Edits to a minibinder against a Vagococcus LexA family protein

A phenylalanine in a loop just beyond a helix is the most distinctive residue of the site on this target, a LexA family protein from Vagococcus. Around it lie aliphatic side chains and several acidic and basic ones. The binder is an 87-residue helical miniprotein. All structures and binding outcomes described here are computed, and none is measured.

Target sequence, which may be one domain of the protein: MNKANSEPTDKMVNVLEVISNFIDDEGYPPSIRDLCDLCFLKSTSAVHQYLDRLESRELIIRIPKVSRGLTITEKGKDILKQKNLASAENTN

Starting binder sequence: QNFYSMSPLRIRLYYRLFRKKIKDEKEKKEFREYFYKNGPKESKEPDELPPNSVIAFLFLKFLFKKGLITEEELKEEEEKEEKKENN

Predicted starting complex, target first:
């Protein structure tokens, strides 16, 4: 089964949200350490595991061995748009 | 619970404010200790993360406690973020 068709977990979406907001605020992607700090993940290994899961679902693209080599795909942006839309509807 | 009263706008401000207000490893450590003392029970799993709303809520409380932000400054940041949502 193609993992790109699997729904991401809430935890994966939270990490994706952190990446998106960091890029919006800073103008460049976060490093592994940035993600560790912002997500309260206990190790860089845990960060890599989340990034692997996001990449396997085609929500991000990674450039190997590049410190800030992350890009959110259009599919990833669509996931975040649906999360924000659902949150706005639920706050009423 | 109080952290669920956080607006989506305030949750997004966490990322900007963390980068803006937390400059060194000492401050990161202080917030981490504050979070673990005052937040939900720490997960034992290495890939478990707290909800973004919980992190954001406790971070704002931490900033107010340390005198690192004022209500006026928070309102200014909220207004900037609201303009982004309206575009």
């Amino acid at each position: 089964m193609n993992k790109a068709n699997s729904e991401p977990t809430d935890k994966m979406v939270n990490v994706l949200e952190v990446i998106s907001n960091f890029i919006d605020d800073e103008g460049y992607p976060p490093s592994i350490r940035d993600l560790c700090d912002l997500c309260f993940l206990k190790s860089t290994s845990a960060v890599h595991q989340y990034l692997d899961r996001l990449e396997s679902r085609e929500l991000i693209i990674r450039i190997p061995k590049v410190s800030r080599g992350l890009t959110i795909t259009e599919k990833g942006k669509d996931i975040l748009k649906q999360k924000n839309l659902a949150s706005a509807e639920n706050t009423n | 619970q109080n952290f669920y009263s956080m607006s989506p706008l305030r949750i997004r401000l966490y990322y900007r404010l963390f980068r803006k207000k937390i400059k060194d490893e000492k401050e990161k450590k202080e917030f981490r200790e504050y979070f673990y003392k005052n937040g939900p029970k720490e997960s034992k799993e290495p890939d478990e993360l707290p909800p973004n709303s919980v992190i954001a809520f406790l971070f704002l409380k931490f900033l107010f406690k340390k005198g690192l932000i004022t209500e006026e400054e928070l309102k200014e940041e909220e207004e900037k973020e609201e303009k982004k949502e309206n575009n």

Each design is made from, and compared with, the best one so far, called the incumbent. The starting binder is the first incumbent.

If isoleucine is put in place of Asp47, in a binder loop, the binder is predicted to bind the target about equally well. Asp47 rests against target Ala46 and hydrogen-bonds through its backbone to target Tyr50, whereas isoleucine makes no lasting contact. Next door, binder Glu48 trades its salt bridge with target Lys11 for a backbone hydrogen bond, and binder Arg12 leaves target Asn21. The lost contacts appear to count for little in this pose, and the incumbent stays.

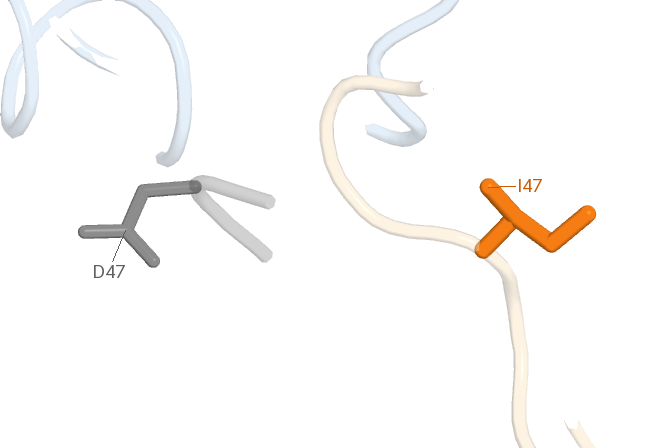
Isoleucine (orange) in place of binder Asp47 (gray), with the old binder laid onto the new pose and no target residue, blue in other close-ups, near enough to be drawn. The close-ups each come from a single predicted structure, whose polar contacts are dashed; the description keeps to bonds found in a majority of the models.

What lysine in place of Tyr15, in the binder's first helix, does to predicted binding is reduce it. The tyrosine lies against target Val18 and Asn21, while the variant cannot be placed on the target reliably. A flexible, charged chain is probably a poor substitute for a broad ring over the nonpolar valine. The edit is dropped.

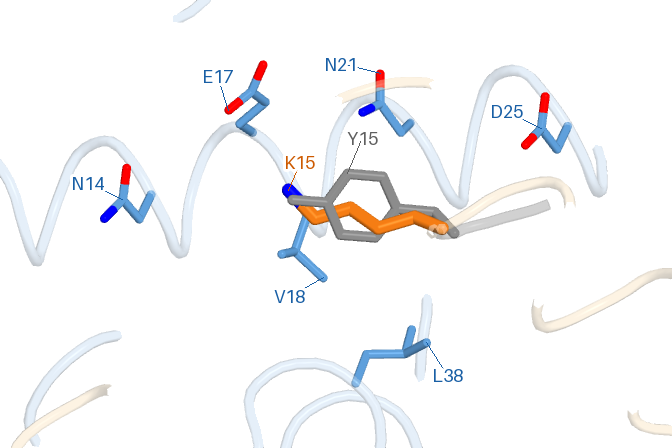
Lysine in place of binder Tyr15, with target residues including Val18, Asn21 and Leu38.

The variant with lysine in place of Arg16, also in the first helix, is predicted to bind about as well as the incumbent. Arginine engages target Asp25 through a salt bridge, a backbone hydrogen bond and close packing. Lysine only grazes it, and binder Lys84 loses its own salt bridge to the same aspartate. These charge pairs seem to contribute little, perhaps because water competes for them. The incumbent is unchanged.

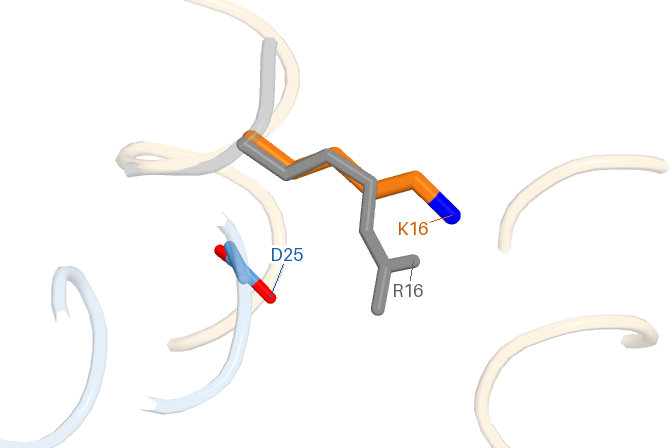
Lysine in place of binder Arg16, with target Asp25.

Introducing methionine in place of Arg32, in the binder's second helix, is expected to lower binding. Arginine forms a salt bridge with target Asp37 and leans on target Phe40, and with methionine the modelled pose becomes uncertain. Methionine keeps a long chain that could cover the ring but offers the aspartate no hydrogen bond donor, which suggests that the position needs a polar group. Arginine stays.

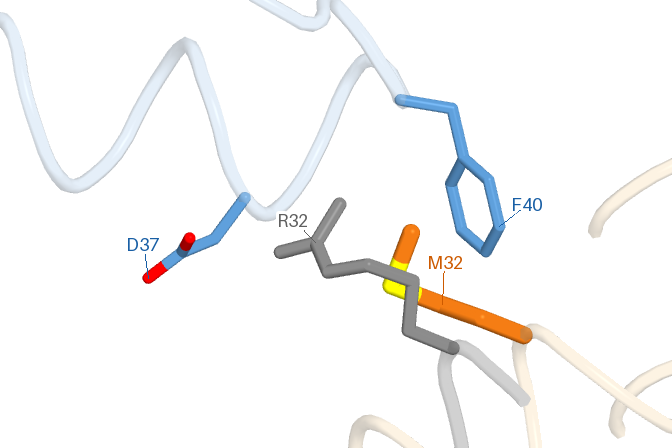
Methionine in place of binder Arg32, with target Asp37 and Phe40.

As long as tyrosine in place of Phe35 is the only edit, the binder is predicted to track the incumbent closely. From the second helix, either ring sits against target Phe40. The aromatic contact is preserved and the added hydroxyl finds no partner on the target, which plausibly explains the tie. The edit is not carried forward.

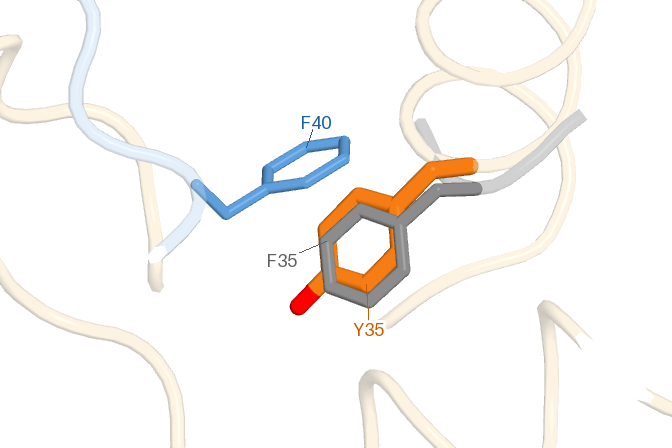
Tyrosine in place of binder Phe35, with target Phe40.

If lysine in place of Tyr14 and phenylalanine in place of Arg19 are introduced together in the first helix, the binder is predicted to bind worse. In the incumbent, Tyr14 touches target Leu38 and hydrogen-bonds to its backbone, while Arg19 lies against target Phe22 and forms a salt bridge with target Glu26. The variant has no dependable pose. Losing either the ring beside the leucine or the charge beside the glutamate could be responsible, and the two effects cannot be separated. Neither edit is kept.

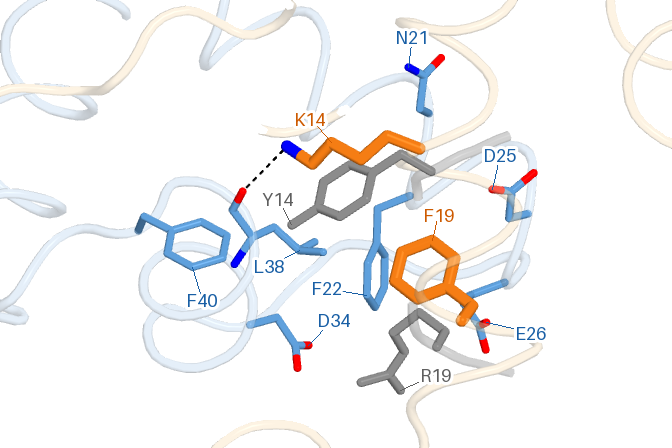
Lysine in place of binder Tyr14 and phenylalanine in place of binder Arg19, with target residues including Phe22, Glu26 and Leu38.

What glutamine in place of Pro46, in the binder's loop, does to predicted binding is essentially nothing. Proline only brushes target Lys42, and glutamine has no consistent contact with the target. Binder Tyr36 and Asp47 both come to touch Lys42, the latter also hydrogen-bonding to its backbone, without evident benefit. The position seems peripheral, and the incumbent stands.

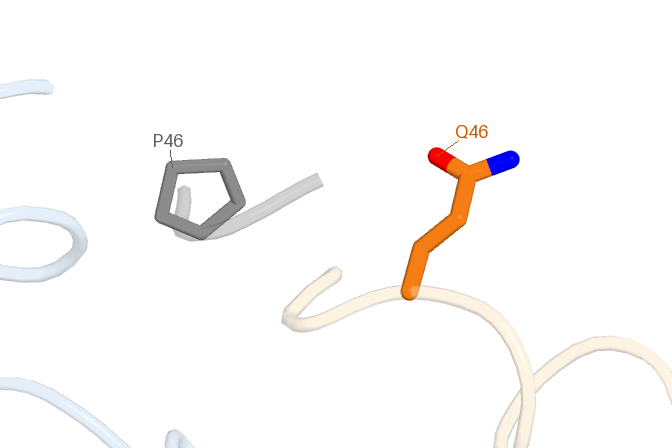
Glutamine in place of binder Pro46, with the old binder laid onto the new pose and no target residue near enough to be drawn.

The variant with tyrosine in place of Phe18, in the first helix, is predicted to bind the target better. Phenylalanine touches target Asp37 and Leu38, whereas tyrosine keeps only the leucine, and binder Arg12 loses touch with target Asn21. The contacts do not explain the gain. A hydroxyl may suit the acidic surroundings better than a bare ring edge, but no hydrogen bond from it is seen in this design. The variant becomes the incumbent.

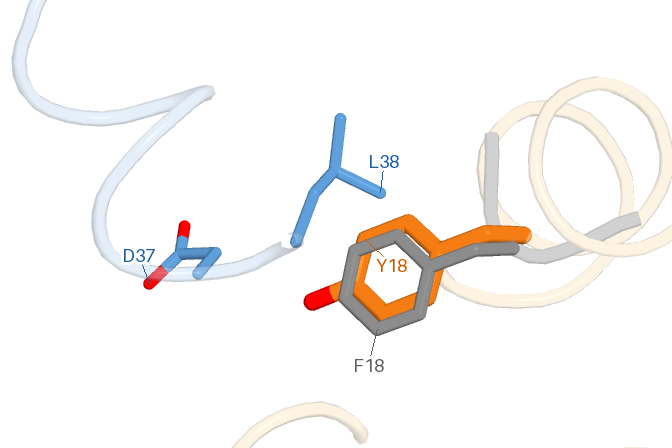
Tyrosine in place of binder Phe18, with target Asp37 and Leu38.

Introducing isoleucine in place of Phe31, in the second helix, is expected to raise binding. Both side chains meet target Phe40, but with isoleucine the binder shifts on the target. Binder Pro8 reaches target Asn84, and binder Arg12 settles against target Asn21 and Asp25. Meanwhile binder Tyr14 gives up its hold on target Leu38, and binder Tyr15 leaves Asn21. The smaller, branched side chain may let the binder seat more comfortably around Phe40 while keeping that contact nonpolar. This design, carrying Tyr18 and Ile31, is the new incumbent.

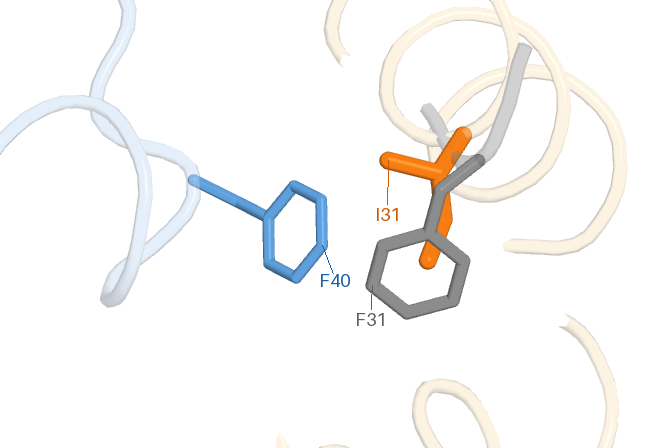
Isoleucine in place of binder Phe31, with target Phe40.

As long as tyrosine in place of Ile55 is included, the binder is predicted to underperform the incumbent by a wide margin. Ile55, in the third helix, is another nonpolar neighbour of target Phe40, and the variant settles into no convincing pose. The likely cause is that a large ring with a polar tip crowds a space suited to a compact aliphatic group. Isoleucine is retained.

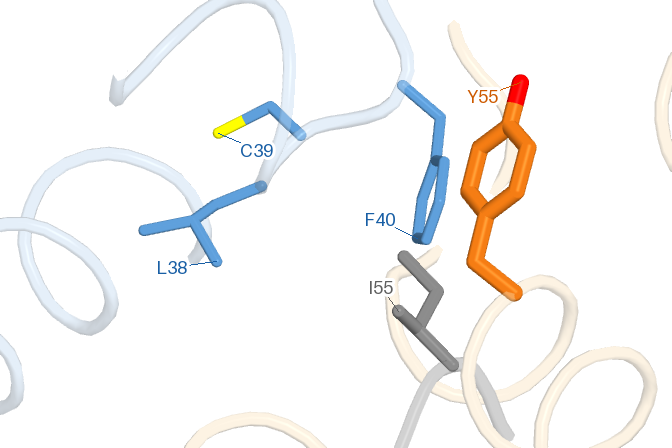
Tyrosine in place of binder Ile55, with target Leu38, Cys39 and Phe40.

If glycine is put in place of Tyr36, in the second helix, the binder is predicted to bind far worse. In the incumbent, the tyrosine hydrogen-bonds to the backbone of target Phe40, and without it the binder's placement is unreliable. Glycine removes both ring and hydroxyl and also tends to destabilize helices, so the cost may reflect a lost anchor, a looser helix or both. The edit is discarded.

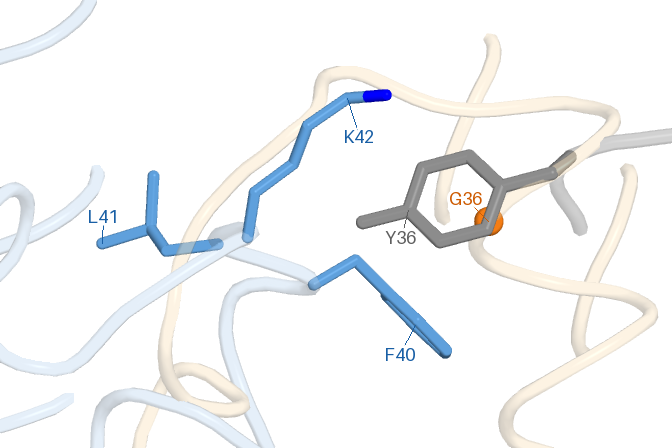
Glycine in place of binder Tyr36, with the variant laid onto the earlier design's pose beside target Phe40, Leu41 and Lys42.

What phenylalanine in place of Tyr15 does to predicted binding, relative to the incumbent, is next to nothing. Both rings cover target Val18 and Leu38 from the first helix. In the binder's loop, Glu48 gains a salt bridge with target Lys11 and Leu49 reaches target Tyr50, to no clear effect. Taken with the earlier lysine variant, this suggests that the ring matters here and the hydroxyl does not. The incumbent keeps its tyrosine.

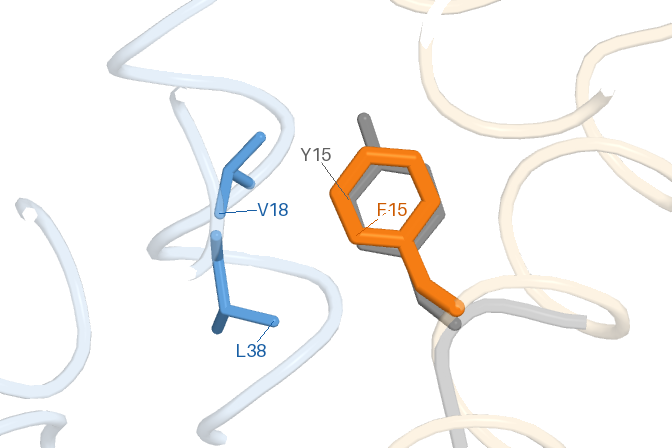
Phenylalanine in place of binder Tyr15, with target Val18 and Leu38.

The variant with leucine in place of Asp47, in the loop, is predicted to bind far worse. In the incumbent, the aspartate lies against target Lys11 and hydrogen-bonds to target Tyr50, while leucine loses that bond and scarcely reaches the lysine. The similarly nonpolar isoleucine is tolerated here in the starting binder, where the bond to Tyr50 comes from the backbone. The shifted pose may depend more on the aspartate side chain, although the different shapes of leucine and isoleucine could also matter. Aspartate stays.

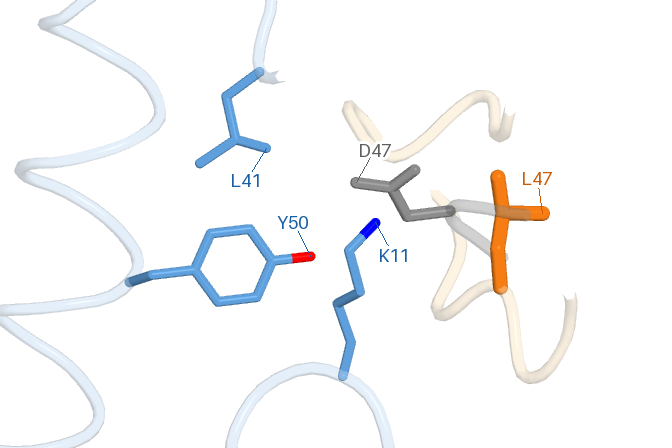
Leucine in place of binder Asp47, with target Lys11, Leu41 and Tyr50.

Introducing histidine in place of Arg32, in the second helix, is expected to leave binding intact. In the incumbent, arginine forms a salt bridge with target Asp37 and hydrogen-bonds to the backbone of target Cys36 and Leu41. Histidine instead hydrogen-bonds to both the side chain and backbone of Asp37, and rests against that residue and target Phe40. Binder Tyr18 now touches and hydrogen-bonds to Asp37 too, while binder Lys28 trades its salt bridge there for simple contact. One polar network appears to replace another of similar worth, something methionine could not offer. The incumbent is unchanged.

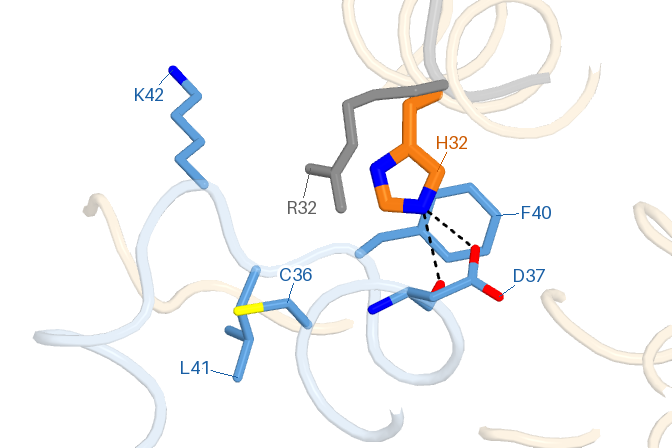
Histidine in place of binder Arg32, with target residues including Cys36, Asp37, Phe40 and Leu41.

As long as histidine in place of Arg32 and valine in place of Leu49 are both included, the binder is predicted to outbind the incumbent. The histidine rebuilds the network around target Asp37 just as before. In the binder's loop, leucine touches target Lys11 and Cys39, whereas valine sits against target Val15, Leu41 and Tyr50. Because histidine alone makes no clear difference, the gain points to valine, at least in combination with histidine. The shorter side chain probably nestles better into this nonpolar patch. Both edits pass into the new incumbent.

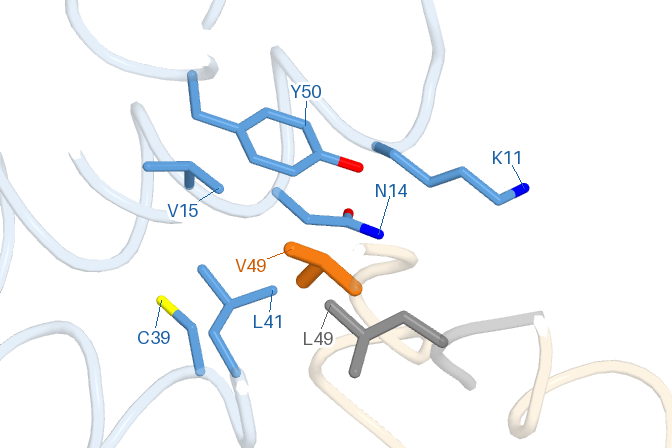
Valine in place of binder Leu49, with target residues including Lys11, Val15, Cys39, Leu41 and Tyr50.

If phenylalanine is put in place of Tyr15 in this incumbent, the binder is predicted to bind equally well. Either first-helix ring again lies over target Val18 and Leu38, and no other contact changes. The hydroxyl once more seems dispensable, and the edit is not adopted.

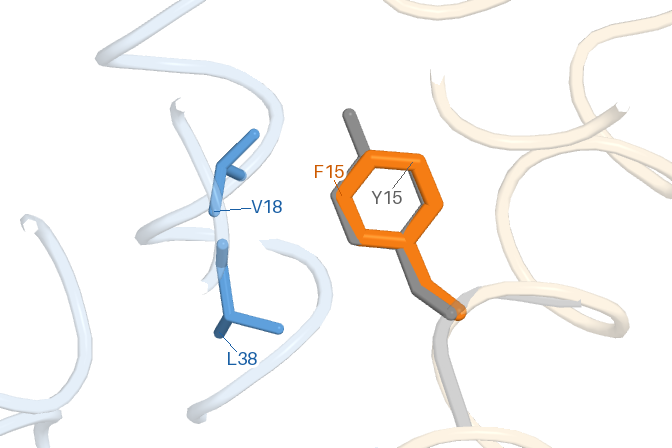
Phenylalanine in place of binder Tyr15 in the design carrying His32 and Val49, with target Val18 and Leu38.

The best design overall therefore carries tyrosine in place of Phe18, isoleucine in place of Phe31, histidine in place of Arg32 and valine in place of Leu49. Its interface is modelled with confidence, and it is predicted to bind far better than the starting binder.

Final binder sequence: QNFYSMSPLRIRLYYRLYRKKIKDEKEKKEIHEYFYKNGPKESKEPDEVPPNSVIAFLFLKFLFKKGLITEEELKEEEEKEEKKENN

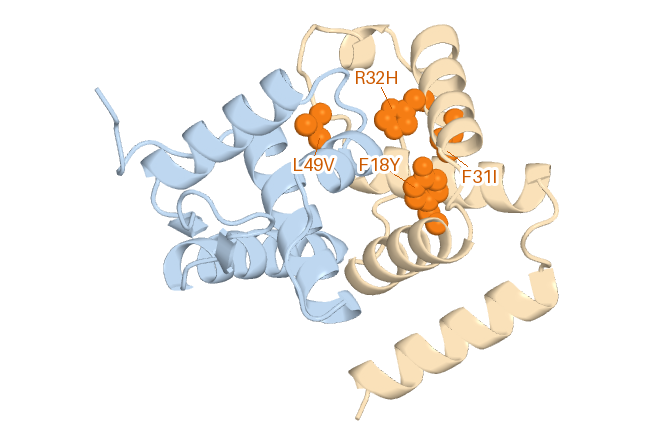
The whole final complex, with the target pale blue, the binder pale orange and the side chains that differ from the start shown as orange spheres.

Against this target, the predictions favor a snug nonpolar enclosure for target Phe40, formed by binder Ile31, Phe35, Pro50, Ile55, Leu58 and Phe59, with binder Tyr36 bonding to its backbone. Isoleucine is preferred to the aromatic residues tried at binder positions 31 and 55, while position 35 accepts phenylalanine or tyrosine. The predictions also favor an aromatic ring at binder position 15 over target Val18 and Leu38, and a small branched residue at 49 against target Val15, Leu41 and Tyr50. Near target Asp37, they favor tyrosine at binder position 18 and a hydrogen bond donor, arginine or histidine, at 32. Binder positions 16 and 46 tolerate the edits tried. The edits to avoid are lysine at 15, methionine at 32, glycine at 36, tyrosine at 55, lysine at 14 combined with phenylalanine at 19, and, in the shifted pose, leucine at 47.